Substitutions in a nanobody against a HutD/Ves family protein

The target is a HutD/Ves family protein from Kallipyga.

Target sequence: MRIIPPDAFRRSTWSGGETTELTIFPEGENFKDRTFLFRISSASFTGTESVFSDFTGYQRYILPLAGSLWLAHADPQGQPLYRRDLVPYEVDYFSGAWTTQSGNSLDCRDFNLIVREDLPTQLAVLRPGEAYVPKRRGLLFAYSPADARIRLGSGDPQDLPAGHLALVEEEDALFLLEVVSAESPLVVGEVGVGEKAQKILLVEK

Starting nanobody, numbered sequentially rather than by an antibody scheme: QVQLQESGGGLVQPGGSLRLSCAASGSISSLYAMGWYRQPPGKQREWVATIIGDGGTNYADSVKGRFAISRDNAKNTVYLQMNDLKPEDTAVYYCNAVPRRGASWGQGTQVTVSS

Here is the predicted structure of the unmutated complex.
């Protein structure tokens, strides 16, 4: 298990706020190239409304960590699909190919997972005493804006300090992840980056 | 393509209740969302309620506390329980279903709230 500190994250400022890239997989991929398998980020805002970029070929998970966030989804022709009004730790799951408008409170911080639509993916929000049971080999991640302690399988509890990202790879990603203690809920998820499928996808594009 | 059929509309007095049903021709368990929209006389269609795959719900401010969306995956049906109805709730109510691509819409059911 790797614990990635906030000072290792890449930050960028844009006209509507700041985005912190917690990770991109494979490591070293450029977000703009649309060749990554998945990307995890967190944003803060100076404005209150946005239109999401086109991510055709990807699926998306979003949740506020603080404040409020609404999403109005439409198809590429502008026909309405559905609307969500999210409070902290409520998750919306949607297609990156949709035309999505959003609004947020000024104190909103969000958590974003953008992942290839052909990869098996799960995302959950866990509280103390809860556990995540992985479904497959791949990558498992855990994040919280506040201090936590986590346990993999029968191992000793480990610290997950505020704003740090935990990454668990390969065979260890099959271990149950338990939240021993936490001052805020944890965002936990898995991406099925099978060795063979991942190598094929990376080589071909 | 899933076909949708709304039912349960009608004429009701202010303060009354109605339950709308939206029966789907196929499984609803894999949909991203189902929801209700309405079109008041002479106005554009407006969002009313959403229900997503994990059971999460959202409501327009004008109906919060009065309307409740629910679903029954075994019956492939979504419901809208409407309580404390007001004249402003008079509209044609449409159900939609959101798969990965596109959306399916019902033909609508009329709700009229009048003395």
């Amino acid at each position: 298990m790797r614990i990635i500190p906030p000072d290792a994250f890449r930050r960028s400022t844009w006209s509507g706020g700041e985005t912190t890239e917690l990770t991109i997989f494979p490591e070293g991929e450029n977000f703009k190239d649309r060749t990554f398998l998945f990307r995890i980020s967190s944003a803060s805002f100076t404005g209150t409304e946005s239109v999401f970029s086109d991510f055709t070929g990807y699926q998306r998970y979003i949740l506020p960590l603080a404040g409020s966030l609404w999403l109005a989804h439409a198809d590429p022709q502008g026909q309405p699909l559905y609307r969500r009004d999210l409070v902290p730790y409520e998750v919306d799951y949607f297609s990156g190919a949709w035309t999505t408008q959003s609004g947020n409170s000024l104190d909103c911080r969000d958590f974003n997972l953008i992942v290839r639509e052909d990869l098996p993916t799960q995302l959950a929000v866990l509280r103390p005493g809860e556990a995540y049971v992985p479904k497959r080999r791949g990558l498992l991640f855990a994040y919280s804006p506040a201090d936590a302690r986590i346990r993999l399988g029968s191992g000793d509890p480990q610290d997950l300090p505020a704003g740090h990202l935990a990454l668990v790879e390969e065979e260890d990603a099959l271990f149950l992840l338990e939240v021993v203690s936490a001052e805020s809920p944890l965002v936990v998820g898995e991406v099925g980056v099978g060795e063979k499928a991942q190598k094929i996808l990376l080589v071909e594009k | 393509q899933v076909q949708l059929q709304e039912s349960g509309g009608g004429l009701v007095q202010p303060g009354g209740s109605l339950r709308l049903s939206c029966a789907a021709s196929g499984s609803i368990s894999s949909l991203y969302a189902m929801g209700w929209y309405r079109q008041p006389p002479g106005k554009q269609r407006e969002w009313v309620a959403t229900i997503i795959g994990d059971g999460g719900t959202n409501y327009a401010d004008s109906v919060k506390g009065r309307f409740a969306i629910s679903r029954d995956n075994a019956k492939n049906t979504v419901y809208l329980q409407m309580n404390d109805l007001k004249p402003e709730d008079t509209a044609v109510y449409y159900c939609n279903a959101v798969p990965r691509r596109g959306a399916s819409w019902g033909q609508g059911t009329q709700v009229t709230v009048s003395s």

All structures, and all judgments of whether a substitution strengthens, weakens or preserves binding, are computed rather than measured.

(1) V98->I/R100->Y is predicted to weaken affinity greatly relative to the starting nanobody, the initial reference. In the reference, binder V98 in CDR3 rests against target L81, Y82 and W98, while binder R100 forms a salt bridge with target E117 and a backbone hydrogen bond to target W98. The variant cannot be placed reliably, so added bulk and lost charge remain only possible causes.

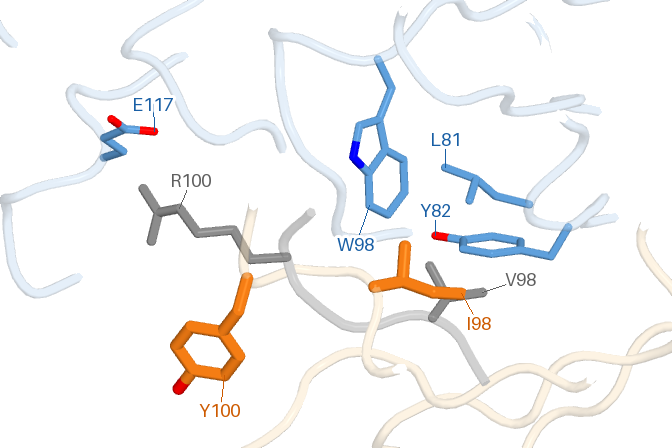
V98->I/R100->Y with target L81, Y82, W98 and E117, with old side chains in gray, new ones in orange and target residues in blue. Throughout, dashed lines are the polar contacts of just the one model drawn; a bond that most other predictions lack is treated as absent in the text.

(2) With N58->W, predicted binding deteriorates sharply. Binder N58 in CDR2 hydrogen-bonds to target R84 and the backbone of target D85. Tryptophan instead lies along target Y82, R83 and R84, and the nanobody shifts, separating binder A33 from target Y82 and binder W47 and T50 from target R83. The large ring seems to fit only by disturbing its neighbors.

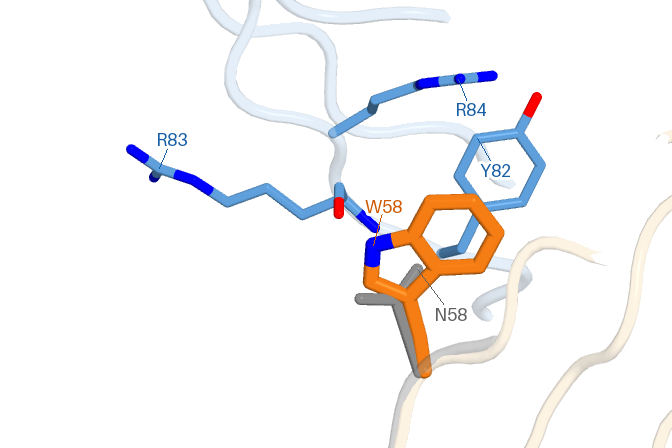
N58->W with target Y82, R83 and R84, the old binder superposed on the new pose.

(3) What Y32->N does to modelled binding is reduce it greatly. Binder Y32 in CDR1 sits against target Y93, F94 and W98, whereas asparagine offers only a hydrogen bond to the backbone of target Y93. Lost packing on this aromatic patch probably outweighs both that bond and the new contacts of binder R100.

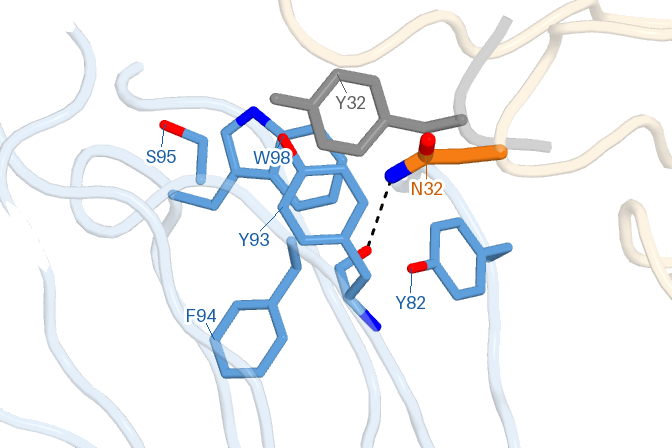
Y32->N with target Y82, Y93, F94, S95 and W98.

(4) N96->F/V98->L is expected to weaken affinity severely. Phenylalanine cannot reproduce the hydrogen bond from binder N96 in CDR3 to the backbone of target L81, and only grazes that residue. Leucine retains target L81 and W98 but loses target Y82, and the pose moves. The larger side chains may fit poorly, though their effects cannot be separated.

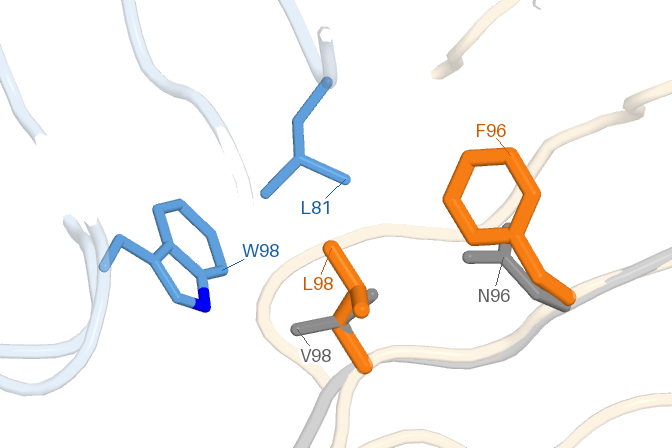
N96->F/V98->L with target L81 and W98, the old binder superposed on the new pose.

(5) For A33->M/I52->M/Y59->K, computed binding falls far below the reference. Beforehand, binder A33 meets target Y82, binder I52 leans on target R84, and binder Y59 scarcely reaches target D85. No dependable complex emerges for the variant. Crowding by methionine in place of the small alanine is plausible but unproven.

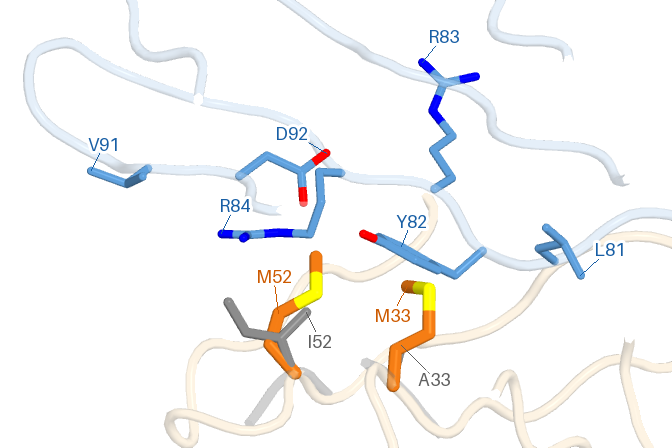
A33->M/I52->M with target L81, Y82, R83, R84, V91 and D92, the variant superposed on the earlier pose.

(6) The predicted effect of Y32->Q/G102->L is to reduce binding. Glutamine touches and hydrogen-bonds to target Y82 and Y93, but gives up the tyrosine's contacts with target F94 and W98. In CDR3, binder L102 reaches target D75, where glycine only brushed target L81. Polar bonds again appear a poor exchange for aromatic packing, although the leucine may also matter.

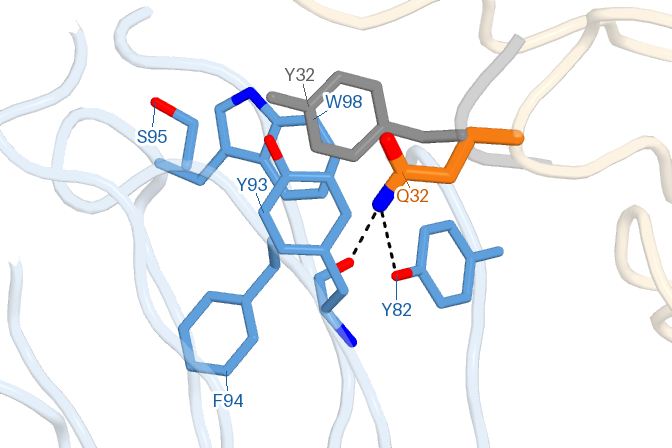
Y32->Q with target Y82, Y93, F94, S95 and W98.

(7) R100->S greatly weakens predicted affinity. Serine is short and uncharged, so it cannot form the arginine's salt bridge with target E117. The variant's placement is uncertain, leaving open whether the charge or the reach of the side chain is the greater loss.

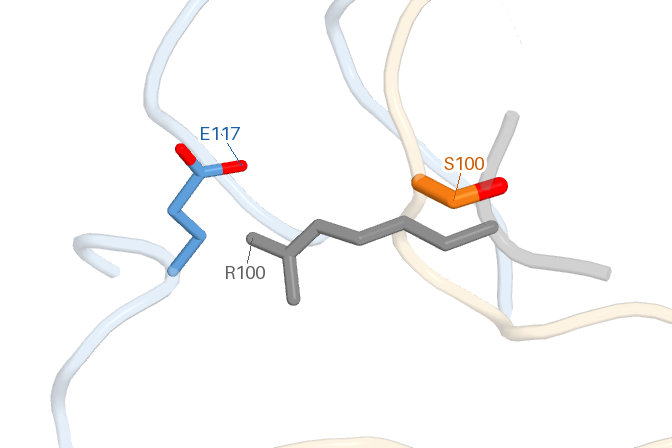
R100->S with target E117.

(8) With S30->D/N58->S, predicted binding improves, and this design becomes the reference. Binder S58 preserves the asparagine's hydrogen bonds to target R84 and the backbone of target D85, and the backbone of binder T57 gains a bond to target R84. The smaller side chain may let CDR2 settle closer. Binder position 30 has no persistent contact before or after, but its contribution cannot be excluded.

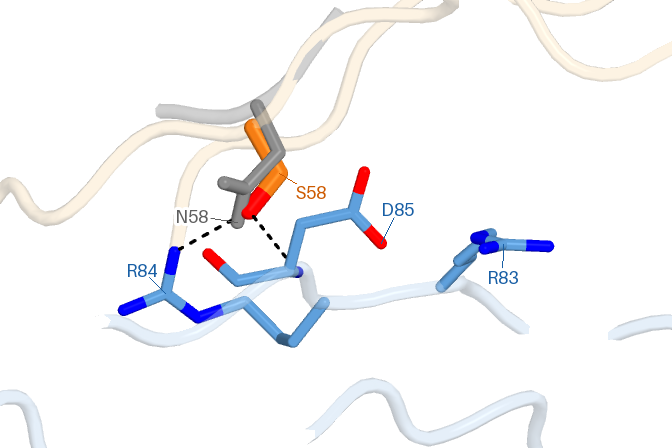
N58->S with target R83, R84 and D85.

(9) What Y32->L/R100->M does to computed binding is essentially nothing, and the reference stands. Leucine keeps target Y93 and W98, exchanging target F94 for S95. Methionine loses the salt bridge but lies against target Q59, S95 and E117, while binder R101 takes over the pairing with target E117. Binder T57 loses its bond to target R84. Nonpolar packing and the neighboring arginine seem to offset the losses.

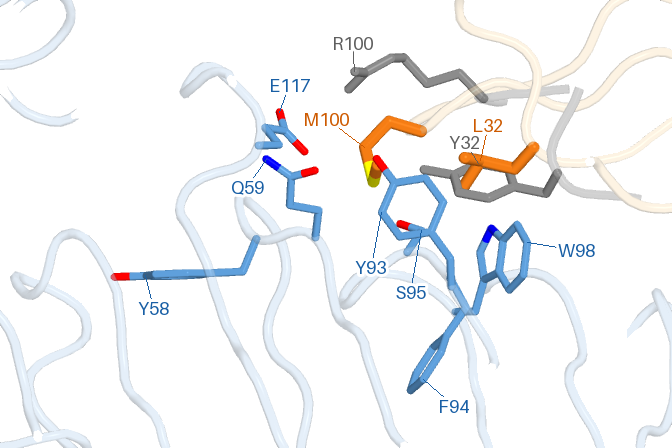
Y32->L/R100->M with target Y58, Q59, Y93, F94, S95, W98 and E117.

(10) I52->Q is predicted to improve affinity and is carried into the reference. Isoleucine at this CDR2 position simply rests on target R84. Glutamine maintains that contact and adds hydrogen bonds to target Y82, R84 and D92. An amide can both donate and accept such bonds, which probably suits this cluster of hydroxyl, basic and acidic groups.

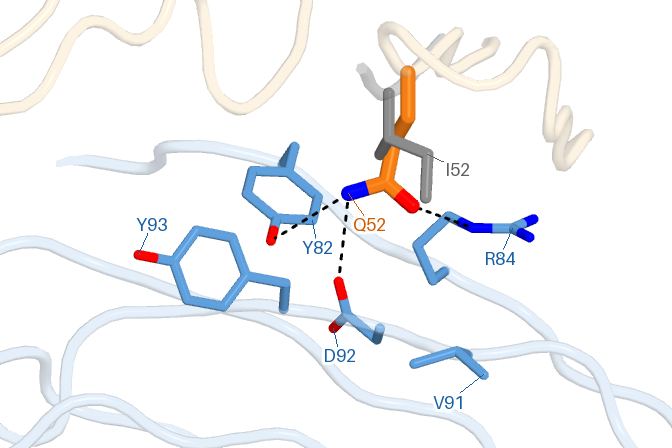
I52->Q with target Y82, R84, V91, D92 and Y93.

(11) For Y32->E/A33->F/V98->F, modelled binding deteriorates severely, and no trustworthy pose is found. The substitutions put a charge where binder Y32 covers target Y93, F94 and W98, and large rings where binder A33 and V98 meet target Y82. Either burying the charge or crowding the surface could be responsible.

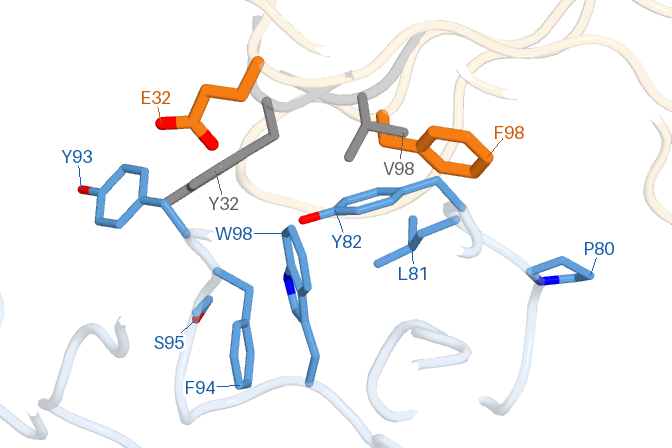
Y32->E/V98->F with target P80, L81, Y82, Y93, F94, S95 and W98, the variant superposed on the earlier pose.

(12) The expected effect of A33->Y/S58->Q is a large reduction in binding. Both substitutions enlarge small binder residues, the alanine against target Y82 and the serine bonded to target R84 and D85. A lack of room would agree with earlier designs, but the variant has no reliable structure to confirm it.

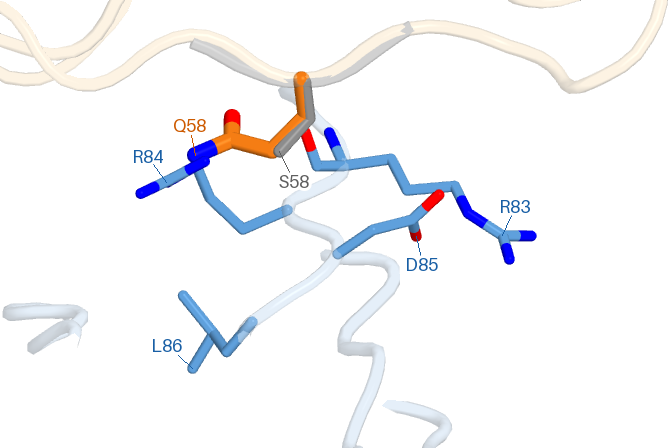
S58->Q with target R83, R84, D85 and L86, the variant superposed on the earlier pose.

(13) Y32->L/Q52->I/T57->V strongly weakens computed affinity. Leucine loses target F94, isoleucine forfeits the hydrogen bonds to target Y82, R84 and D92, and binder position 57 no longer bonds through its backbone to target R84. New bonds from binder R100 to target Y93 and W98 apparently do not compensate. Reversing the substitution of design 10 probably explains part of the decline.

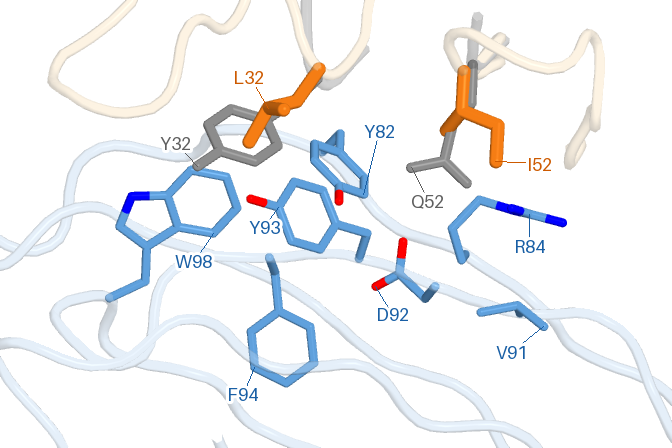
Y32->L/Q52->I with target Y82, R84, V91, D92, Y93, F94 and W98.

(14) With D30->S/Q52->T/A103->G, predicted binding deteriorates. Threonine still touches target R84 but lacks the glutamine's hydrogen bonds. Binder position 30 remains without a stable contact, and binder position 103 in CDR3 skims target L81 as either residue. The missing bonds are the most visible cost, though the other substitutions could act through charge or loop flexibility.

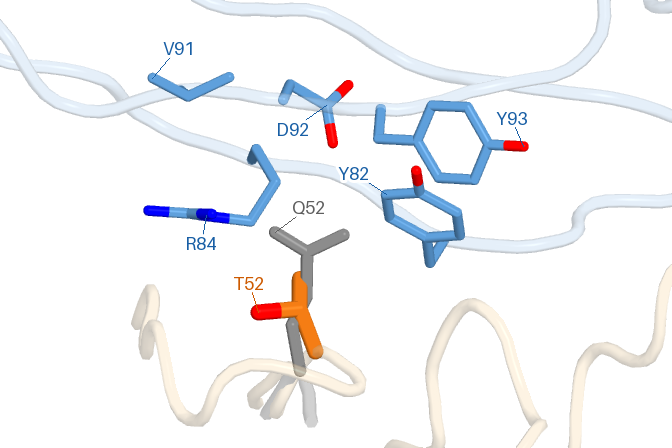
Q52->T with target Y82, R84, V91, D92 and Y93.

(15) What M34->V does to predicted binding is reduce it drastically, leaving no credible pose. Binder M34 in CDR1 makes no lasting contact with the target, so the contacts do not explain the result. This position usually points into the nanobody core, where a shorter, branched residue might alter the support for the loop.

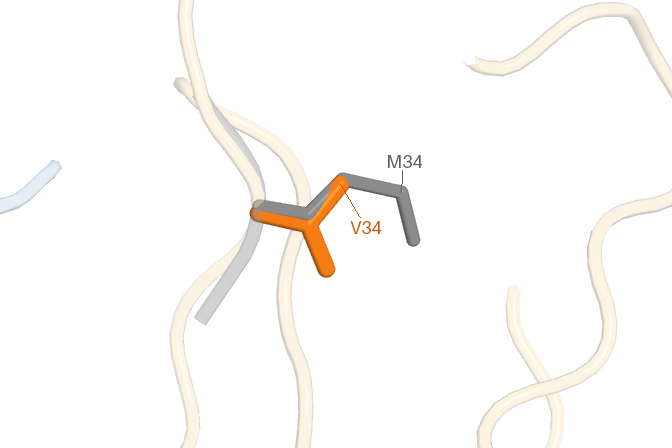
M34->V, the variant superposed on the earlier pose, with no target residue near enough to draw.

(16) Y32->A/Q52->R/S58->W is predicted to weaken affinity greatly. Alanine retains only target W98 of the aromatic patch. Arginine forms a salt bridge with target D92 but brings its positive charge close to target R84, and tryptophan loses the serine's hydrogen bonds. The nanobody shifts, taking binder W47 off target R83. Lost packing, repulsion and bulk may all contribute.

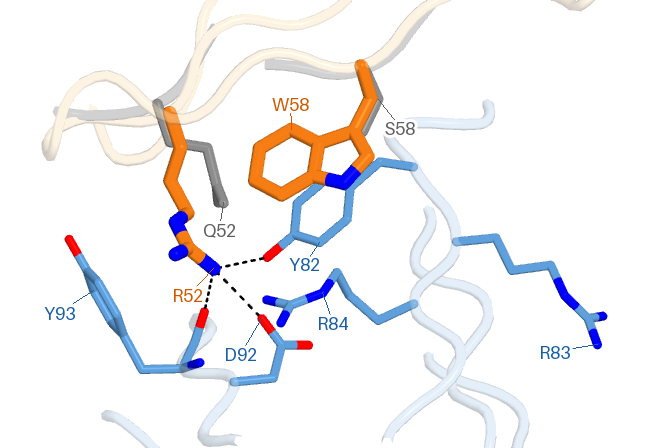
Q52->R/S58->W with target Y82, R83, R84, D92 and Y93, the old binder superposed on the new pose.

(17) For Q52->T/T57->K/P99->S, computed binding improves, and the design becomes the reference. Threonine again keeps only the packing against target R84, and binder K57 makes the same backbone bond to that residue as its predecessor. Binder S99 lightly brushes target W98, where proline had no consistent contact. These contacts do not account for the gain. Since Q52->T also occurs in design 14, the benefit may lie with the lysine or with freeing CDR3 from proline.

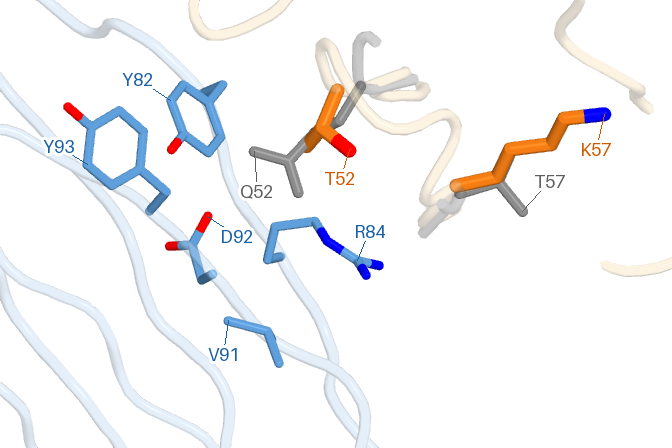
Q52->T/T57->K with target Y82, R84, V91, D92 and Y93.

(18) The modelled effect of T52->I/D54->K/G56->L is a steep loss of binding. In the reference, binder T52 rests on target R84, while binder D54 and G56 marginally touch target V91 and R84, respectively. The variant cannot be positioned with confidence. Reversing a charge near an arginine, or replacing a glycine that may shape the CDR2 turn, could be at fault, as could the isoleucine.

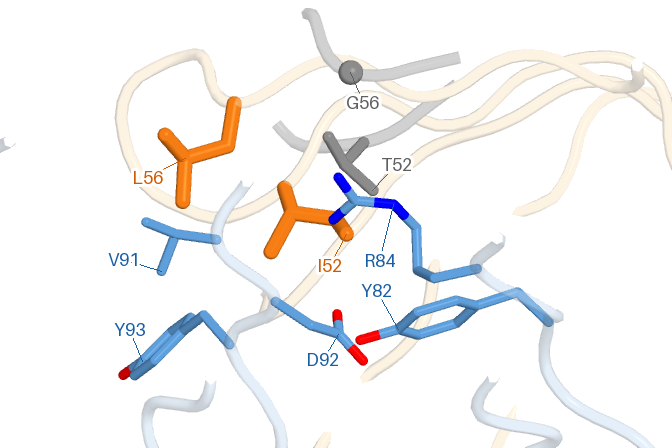
T52->I/G56->L with target Y82, R84, V91, D92 and Y93.

The best design overall is design 17, which carries S30->D/I52->T/T57->K/N58->S/P99->S relative to the start. It is predicted to bind far better than the starting nanobody, and its interface is modelled with confidence.

Final sequence: QVQLQESGGGLVQPGGSLRLSCAASGSISDLYAMGWYRQPPGKQREWVATITGDGGKSYADSVKGRFAISRDNAKNTVYLQMNDLKPEDTAVYYCNAVSRRGASWGQGTQVTVSS

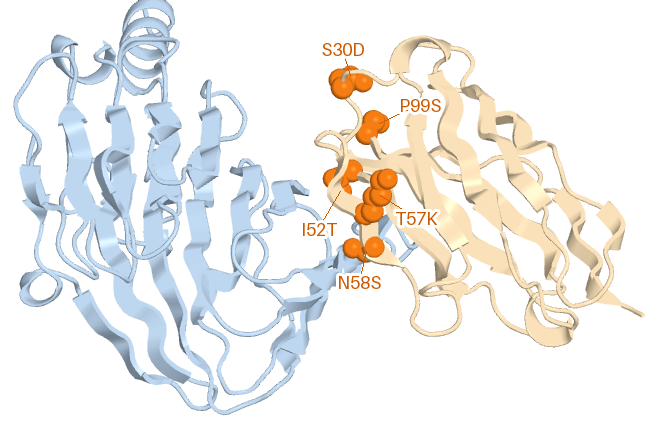
The whole final complex, with the target in pale blue, the binder in pale orange and the side chains that differ from the start as orange spheres.

The predictions favor a binder that follows the target from P80 to D85 and covers the aromatic patch of target Y93, F94 and W98. Binder Y37 and N96 hydrogen-bond to the backbone of target L81, and binder T50 to that of target R83. From the framework, binder Y37 and W105 lie against target P80, and binder W47 against target R83. Binder position 32 is well served by tyrosine, which covers the patch and, in the final design, also bonds to target Q59; leucine is tolerated alongside R100->M. Beside target Y82, the compact binder residues A33 and V98 are preferred, although larger ones appear only in combined substitutions.

Around target R84, the predictions favor a small hydrogen-bonding residue such as serine at binder position 58, a backbone bond from binder position 57, and a neutral polar residue at binder position 52, either glutamine or, together with K57 and S99, threonine. A long side chain appears useful at binder position 100, even though its salt bridge is not among the final contacts. In the binder, the predictions argue against replacing Y32 with small or strongly polar residues, adding bulk at positions 33, 58, 96 or 98, placing arginine at position 52, and substituting valine for M34.